# Side-chain changes in a nanobody against a helix-turn-helix protein

The target is a helix-turn-helix protein from Bacteroidota.

Target sequence: MLRVKEVAKSKNISLEQLANILQINRVTLSRTINGNPTVETLTKIANALDVEINELFSSSKGNTKLHGYVEYKNEVYRINSKKDLENLLDVVNP

Starting nanobody, numbered sequentially rather than by an antibody scheme: QLQLVESGGGLVQAGGSMRLSCAASRNTEYMSNGWHRQAPGKQRELVAKIILSQTDYADSVKGRFTISRDNTKNTVYLQMNSLKVEDTAVYYCAAEDFARGAWYWGQGTQVTVSS

Folding the sequences together gives this model.
Amino acid sequence: MLRVKEVAKSKNISLEQLANILQINRVTLSRTINGNPTVETLTKIANALDVEINELFSSSKGNTKLHGYVEYKNEVYRINSKKDLENLLDVVNP
Amino acid sequence: QLQLVESGGGLVQAGGSMRLSCAASRNTEYMSNGWHRQAPGKQRELVAKIILSQTDYADSVKGRFTISRDNTKNTVYLQMNSLKVEDTAVYYCAAEDFARGAWYWGQGTQVTVSS
């Protein structure tokens, strides 16, 4: 799943600060990061935190699986691997 | 709409120091502010950036350059020490508005480091 809170903490950015960067309120940010944000929103978050979008997902620390769901243009994409994420990026950026 | 104006460039001898300033027409506190440079015949490259209190530098300038921000003056600075001839370039101030996905650029200021 998404690990936006963990990544923000590693960058010494509070969720309140991240909300201000994105010009949304803290409640909206919490709902966003705990739900199924759009690729556009994930890209904005990744850019604000200065990370690649794949770093926002729960991934293996050597032996755990990446999994999650991303919505793009009203389509839901299941992400079960780094490959799936790379394929989705090709759909967004052909 | 955001306007950025650089100042402080010029000619300096190798080993010297110079401070660049970037004045913004409005508050950029929650944006990424940065300095990029373009040497003759090369592509524009990131030199330093700051968002809130987090800074990042190109490897070629770490330990020599320092970016800072004064939000009360809407101004971002680049302190350049131990300058090398290779630092010669046009330096551009930039701001990234993450909410809008937009970039703003200044006009650029020439920095020339002579040996």

All structures and binding outcomes described here are predicted by computation, and none has been measured.

## 1. F98W in CDR3

Within the binder, the F98W change is predicted to decrease affinity for the target sharply. The original phenylalanine rests against the target's helical residues I21, N47 and A48, whereas the tryptophan variant cannot be placed reliably on the target. Both side chains are aromatic, so the likely difficulty is the bulk or shape of the indole. The starting design remains the incumbent, the best design so far and the basis of the next step.

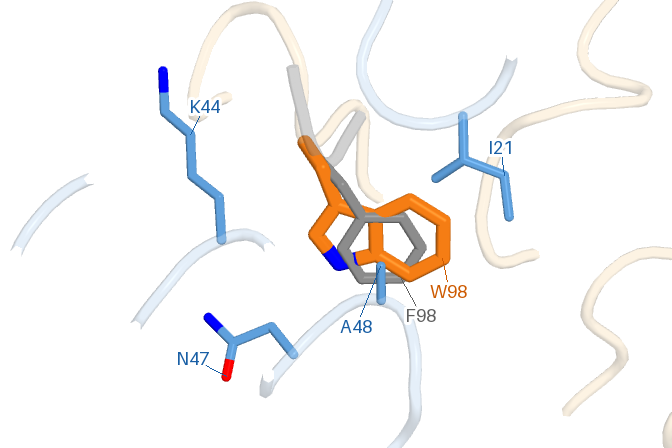
F98W laid onto the earlier design's pose, with the old side chain in gray, the new one in orange and target residues I21, K44, N47 and A48 in blue. In every panel, a dashed line is a polar contact in that particular model; the discussion ignores those that don't recur across predictions.

## 2. Y30N in CDR1

For the Y30N variant, the predicted strength of binding shrinks greatly. The binder's Y30 hydrogen-bonds to target N20 and lies against both N20 and I21. With asparagine, no dependable complex emerges. An amide can still form hydrogen bonds, but it probably lacks the reach and broad surface of the tyrosine ring. Y30 is retained.

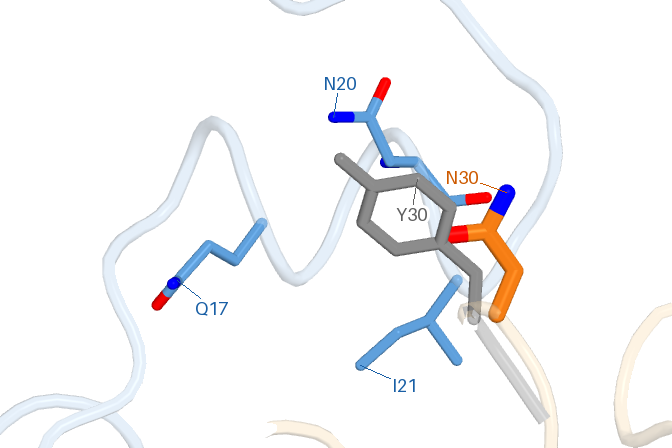
Y30N superimposed on the earlier pose, beside target Q17, N20 and I21.

## 3. D56Y in CDR2

There is reason to expect that D56Y makes binding to the target much weaker. The binder's D56 sits close to target D50, so removing one of these negative charges might seem helpful, yet the variant has no well-defined binding mode. The contacts do not explain this result, although a large ring may simply not fit here. The incumbent keeps its aspartate.

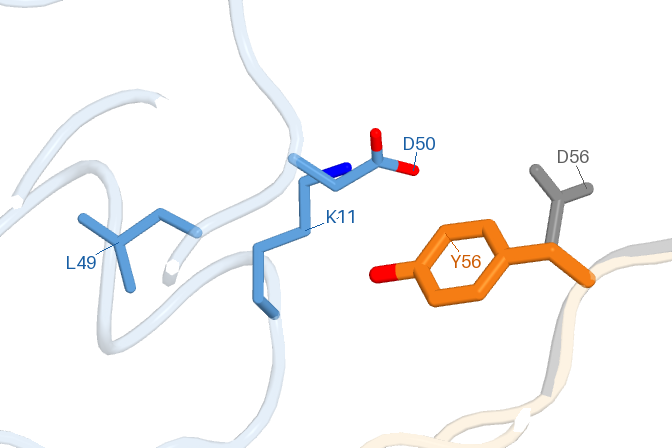
D56Y overlaid on the earlier pose, with target K11, L49 and D50.

## 4. E96Y in CDR3

The E96Y change greatly decreases the binder's computed affinity for the target. The glutamate only grazes target N47, but with tyrosine in its place the position of the binder becomes uncertain. So light a contact hardly accounts for the loss, and the glutamate may instead matter to the conformation of CDR3. The change is discarded.

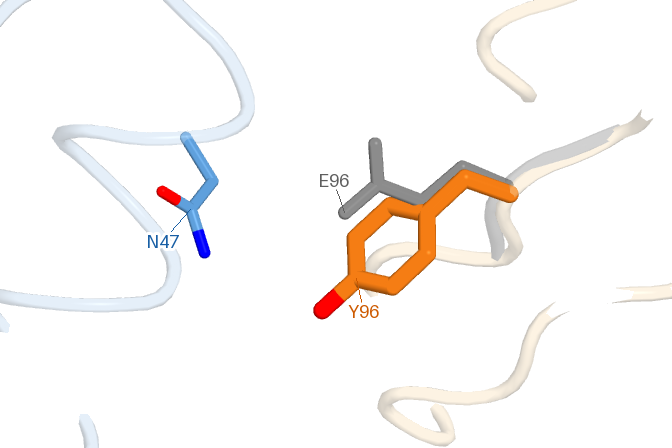
E96Y laid onto the earlier pose, near target N47.

## 5. A99K in CDR3

For the A99K variant, the modelled strength of binding falls steeply. The binder's A99 nestles against target L22 and Q23, while its backbone hydrogen-bonds to target K44. The lysine variant yields no credible docked arrangement. A backbone hydrogen bond requires a close approach, which a long, charged side chain plausibly obstructs. Alanine stays.

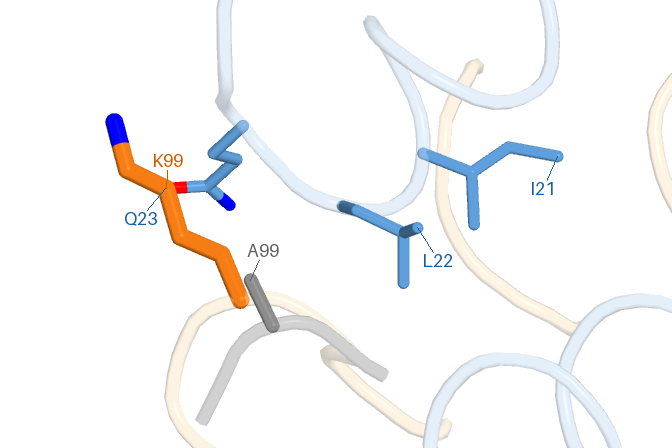
A99K superimposed on the earlier pose, with target I21, L22 and Q23.

## 6. R100G in CDR3

R100G can be expected to make binding far weaker. The binder's arginine forms a hydrogen bond with Q23, in a loop of the target, and the glycine variant finds no settled placement. Glycine both removes the side chain and loosens the backbone, so the loss need not stem from the hydrogen bond itself. The incumbent is unchanged.

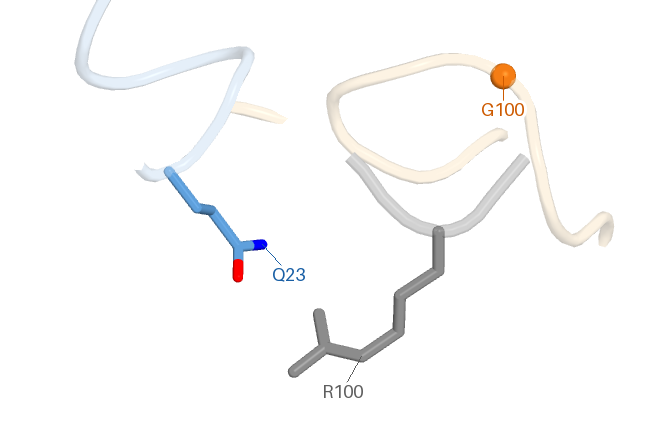
R100G overlaid on the earlier pose, beside target Q23.

## 7. L52Y in CDR2

Within the binder, the L52Y change causes a large decrease in predicted affinity. Leucine lies against target I13 and Q17, whereas tyrosine leaves the complex too uncertain for contacts to be assigned. This patch appears to suit a medium-sized aliphatic group better than a long, rigid ring with a polar tip. L52 is kept.

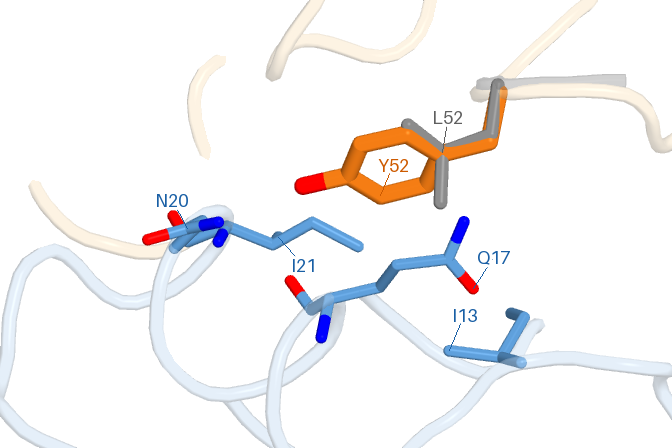
L52Y laid onto the earlier pose, with target I13, Q17, N20 and I21.

## 8. Y30L in CDR1

For the Y30L variant, the computed strength of binding drops severely. Tyrosine's contacts with target N20 and I21 give way to a model with no trustworthy interface. Leucine is hydrophobic, but it is shorter and its side chain cannot hydrogen-bond to N20. Together with Y30N, this suggests that neither polarity nor hydrophobicity alone replaces a ring bearing a hydroxyl. Tyrosine remains.

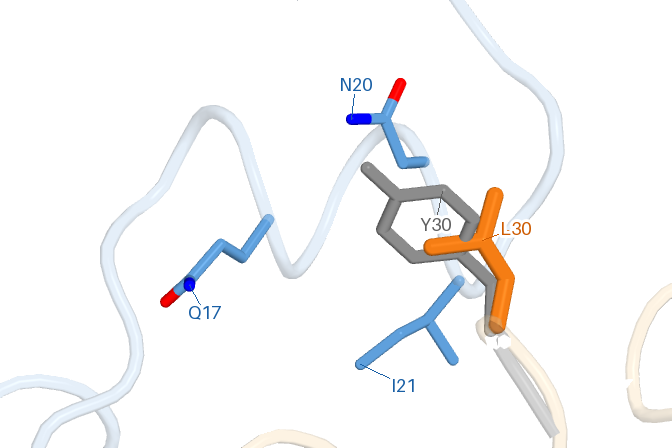
Y30L superimposed on the earlier pose, near target Q17, N20 and I21.

## 9. A99V in CDR3

There is reason to expect that A99V weakens binding greatly. Alanine fits against target L22 and Q23 with its backbone bonded to target K44, but the valine variant adopts no clear orientation on the target. Because this modest, uncharged enlargement fares badly, as lysine does, crowding is a likelier common cause than charge. The change is not adopted.

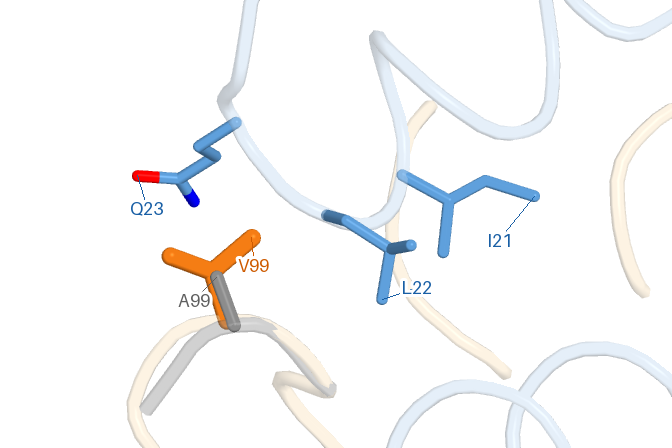
A99V overlaid on the earlier pose, beside target I21, L22 and Q23.

## 10. G101S in CDR3

The G101S change increases the binder's predicted affinity for the target. Glycine makes no consistent contact, and serine only brushes target K44. That contact seems too slight to explain the gain. Serine does restrict the backbone more than glycine, which may steady the loop carrying the binder's F98 and A99. The variant becomes the incumbent, and S101 is carried forward.

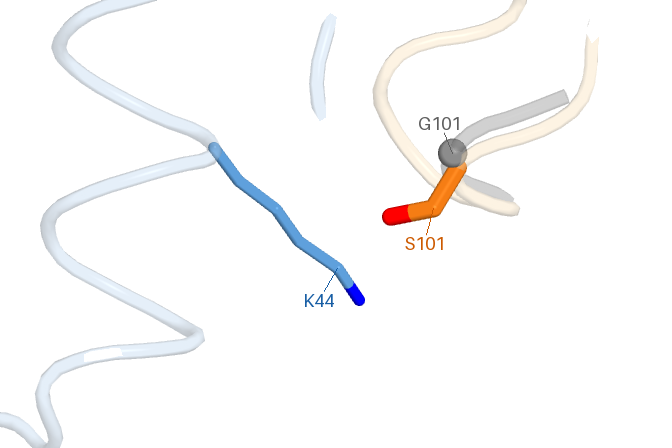
G101S shown with target K44.

## 11. K49R in CDR2

For the K49R variant, the predicted strength of binding shrinks drastically. Lysine and arginine both form a salt bridge with target D50, but arginine is accompanied by losses elsewhere: the binder's I51, L52 and Q54 no longer pack against target I21, I13 and K11, respectively. The larger guanidinium group may preserve the charge pairing only by displacing the rest of CDR2. The incumbent retains K49.

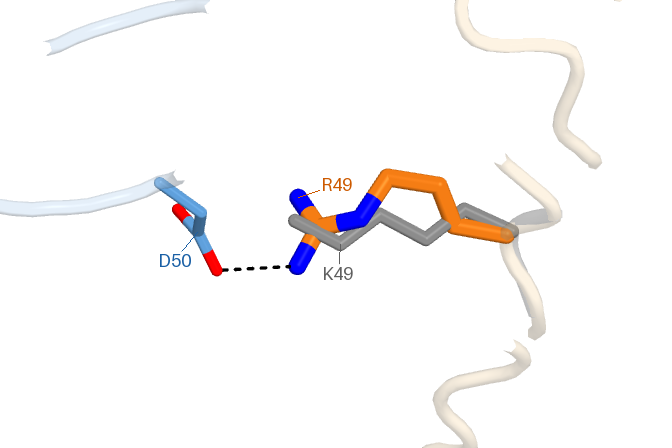
K49R beside target D50, with the old binder laid onto the new pose.

## 12. Q54N in CDR2

There is reason to expect that Q54N makes binding to the target stronger. In the incumbent, glutamine hydrogen-bonds to the backbone of target K11 and also leans against that residue. Asparagine keeps the hydrogen bond without the packing. Being shorter by one methylene group, it may make the same bond at a lower cost in side-chain freedom. N54 joins S101 in the new incumbent.

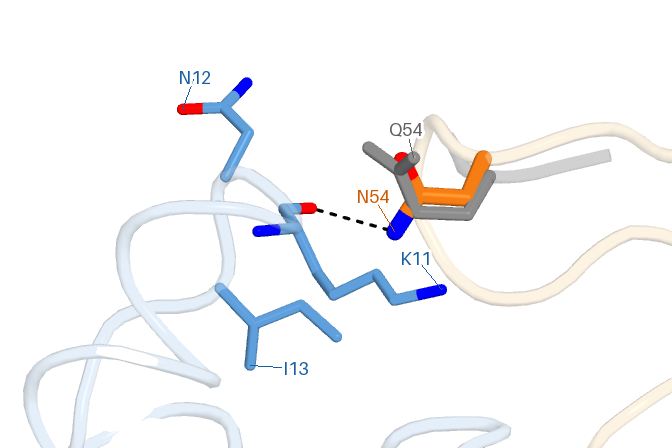
Q54N shown with target K11, N12 and I13.

## 13. I51A in CDR2

Within the binder, the I51A change decreases modelled affinity by a wide margin. Isoleucine presses against target I21, the hydrophobic residue also contacted by the binder's Y30 and F98. After truncation to alanine, no reliable bound structure is obtained. A methyl group is probably too small to fill this part of the nonpolar cluster. The change is dropped.

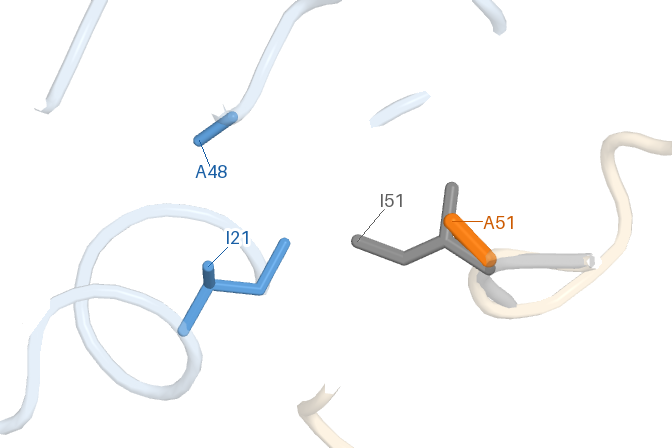
I51A laid onto the earlier pose, with target I21 and A48.

## 14. I51L in CDR2

For the I51L variant, the computed strength of binding grows. Leucine sits against target I21 as isoleucine does, while the binder's neighbouring L52 loses its packing against target I13. The contacts alone therefore do not explain the improvement. Leucine preserves the nonpolar volume that alanine lacks and branches farther from the backbone, which may give a more comfortable fit. The incumbent now carries L51, N54 and S101.

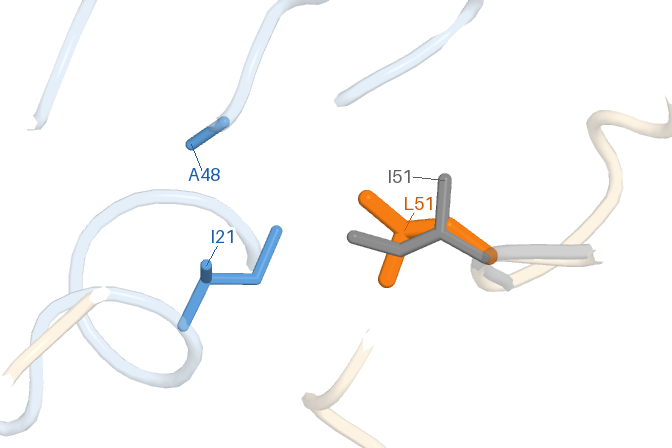
I51L shown beside target I21 and A48.

## 15. L52V in CDR2

L52V is expected to make binding to the target weaker. The incumbent's leucine rests on target Q17, whereas valine merely skims Q17 and I21. The shorter side chain apparently cannot reach far enough to pack well against the helix. Given the outcome with tyrosine, the position seems to prefer an intermediate size, and leucine stays.

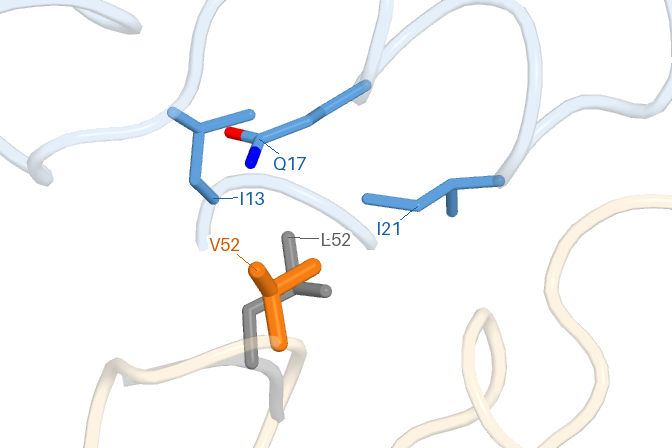
L52V shown with target I13, Q17 and I21.

## 16. N54D in CDR2

The N54D change is predicted to decrease the binder's affinity severely. Asparagine hydrogen-bonds to the backbone of target K11, but the aspartate variant has no convincing position on the target. The two residues are similar in size, which points to chemistry: asparagine and glutamine can both donate a hydrogen bond to a backbone carbonyl, whereas a carboxylate cannot and is also costly to remove from water. N54 is retained.

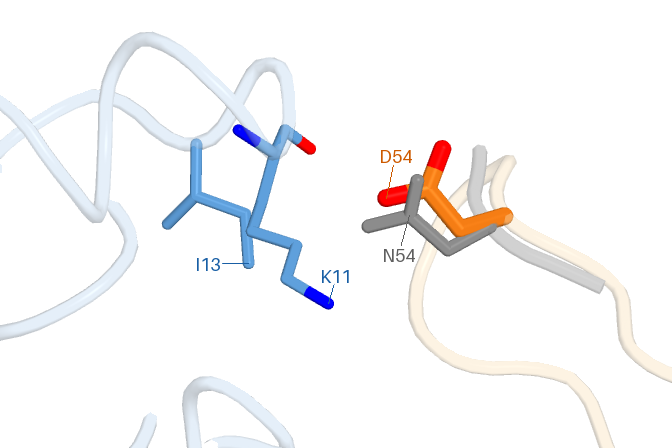
N54D superimposed on the earlier pose, near target K11 and I13.

## 17. R100Q in CDR3

For the R100Q variant, the predicted strength of binding persists at about the same level. Arginine's hydrogen bond to target Q23 is reduced to a glancing contact from glutamine, but the binder's D97 gains a hydrogen bond to Q23 that may compensate. Set beside R100G, this suggests that having a side chain here matters more than having a positive charge. With no clear gain, the incumbent stands.

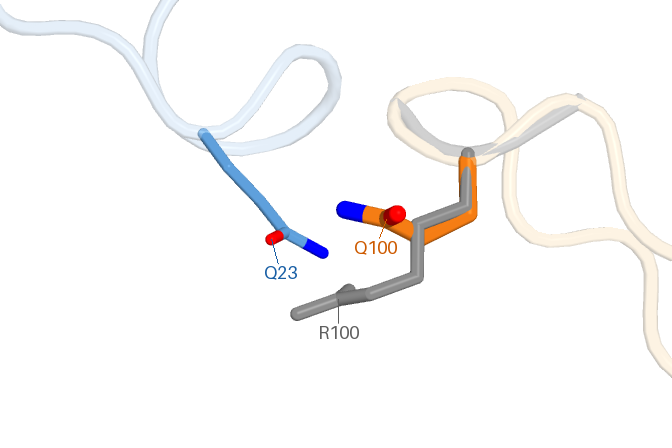
R100Q shown beside target Q23.

## The final design and the target's preferences

The best design overall is the incumbent from step 14, which combines I51L, Q54N and G101S. It is predicted to bind far better than the starting nanobody, and its modelled interface is well defined.

Final sequence: QLQLVESGGGLVQAGGSMRLSCAASRNTEYMSNGWHRQAPGKQRELVAKILLSNTDYADSVKGRFTISRDNTKNTVYLQMNSLKVEDTAVYYCAAEDFARSAWYWGQGTQVTVSS

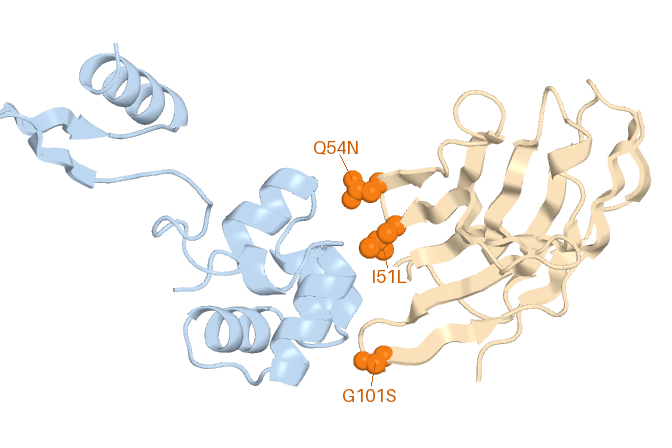
The whole final complex, with the target in pale blue, the binder in pale orange and the side chains changed by I51L, Q54N and G101S as orange spheres.

The predictions favor a binder that surrounds the target's I21 with closely fitted aromatic and aliphatic side chains from all three CDRs. These are tyrosine at position 30, which also hydrogen-bonds to target N20, leucine at 51, and phenylalanine at 98, which extends to target N47 and A48. Beside them, leucine at 52 suits target Q17. The changes to avoid are asparagine or leucine at 30, alanine at 51, valine or tyrosine at 52, and tryptophan at 98.

Around this core, the models favor lysine at 49 for the salt bridge with target D50, and a neutral amide at 54, preferably asparagine, for the backbone of target K11. Arginine at 49 and aspartate at 54 look conservative but are strongly disfavored. So is tyrosine in place of the binder's D56 or E96, although neither acid makes an obviously useful contact.

In CDR3, predicted binding is best served by a small alanine at 99, close to target L22, Q23 and K44, and suffers with valine or lysine there. Position 100 accepts a long polar side chain, either arginine or glutamine, near target Q23, and position 101 favors serine. Glycine is best avoided at both.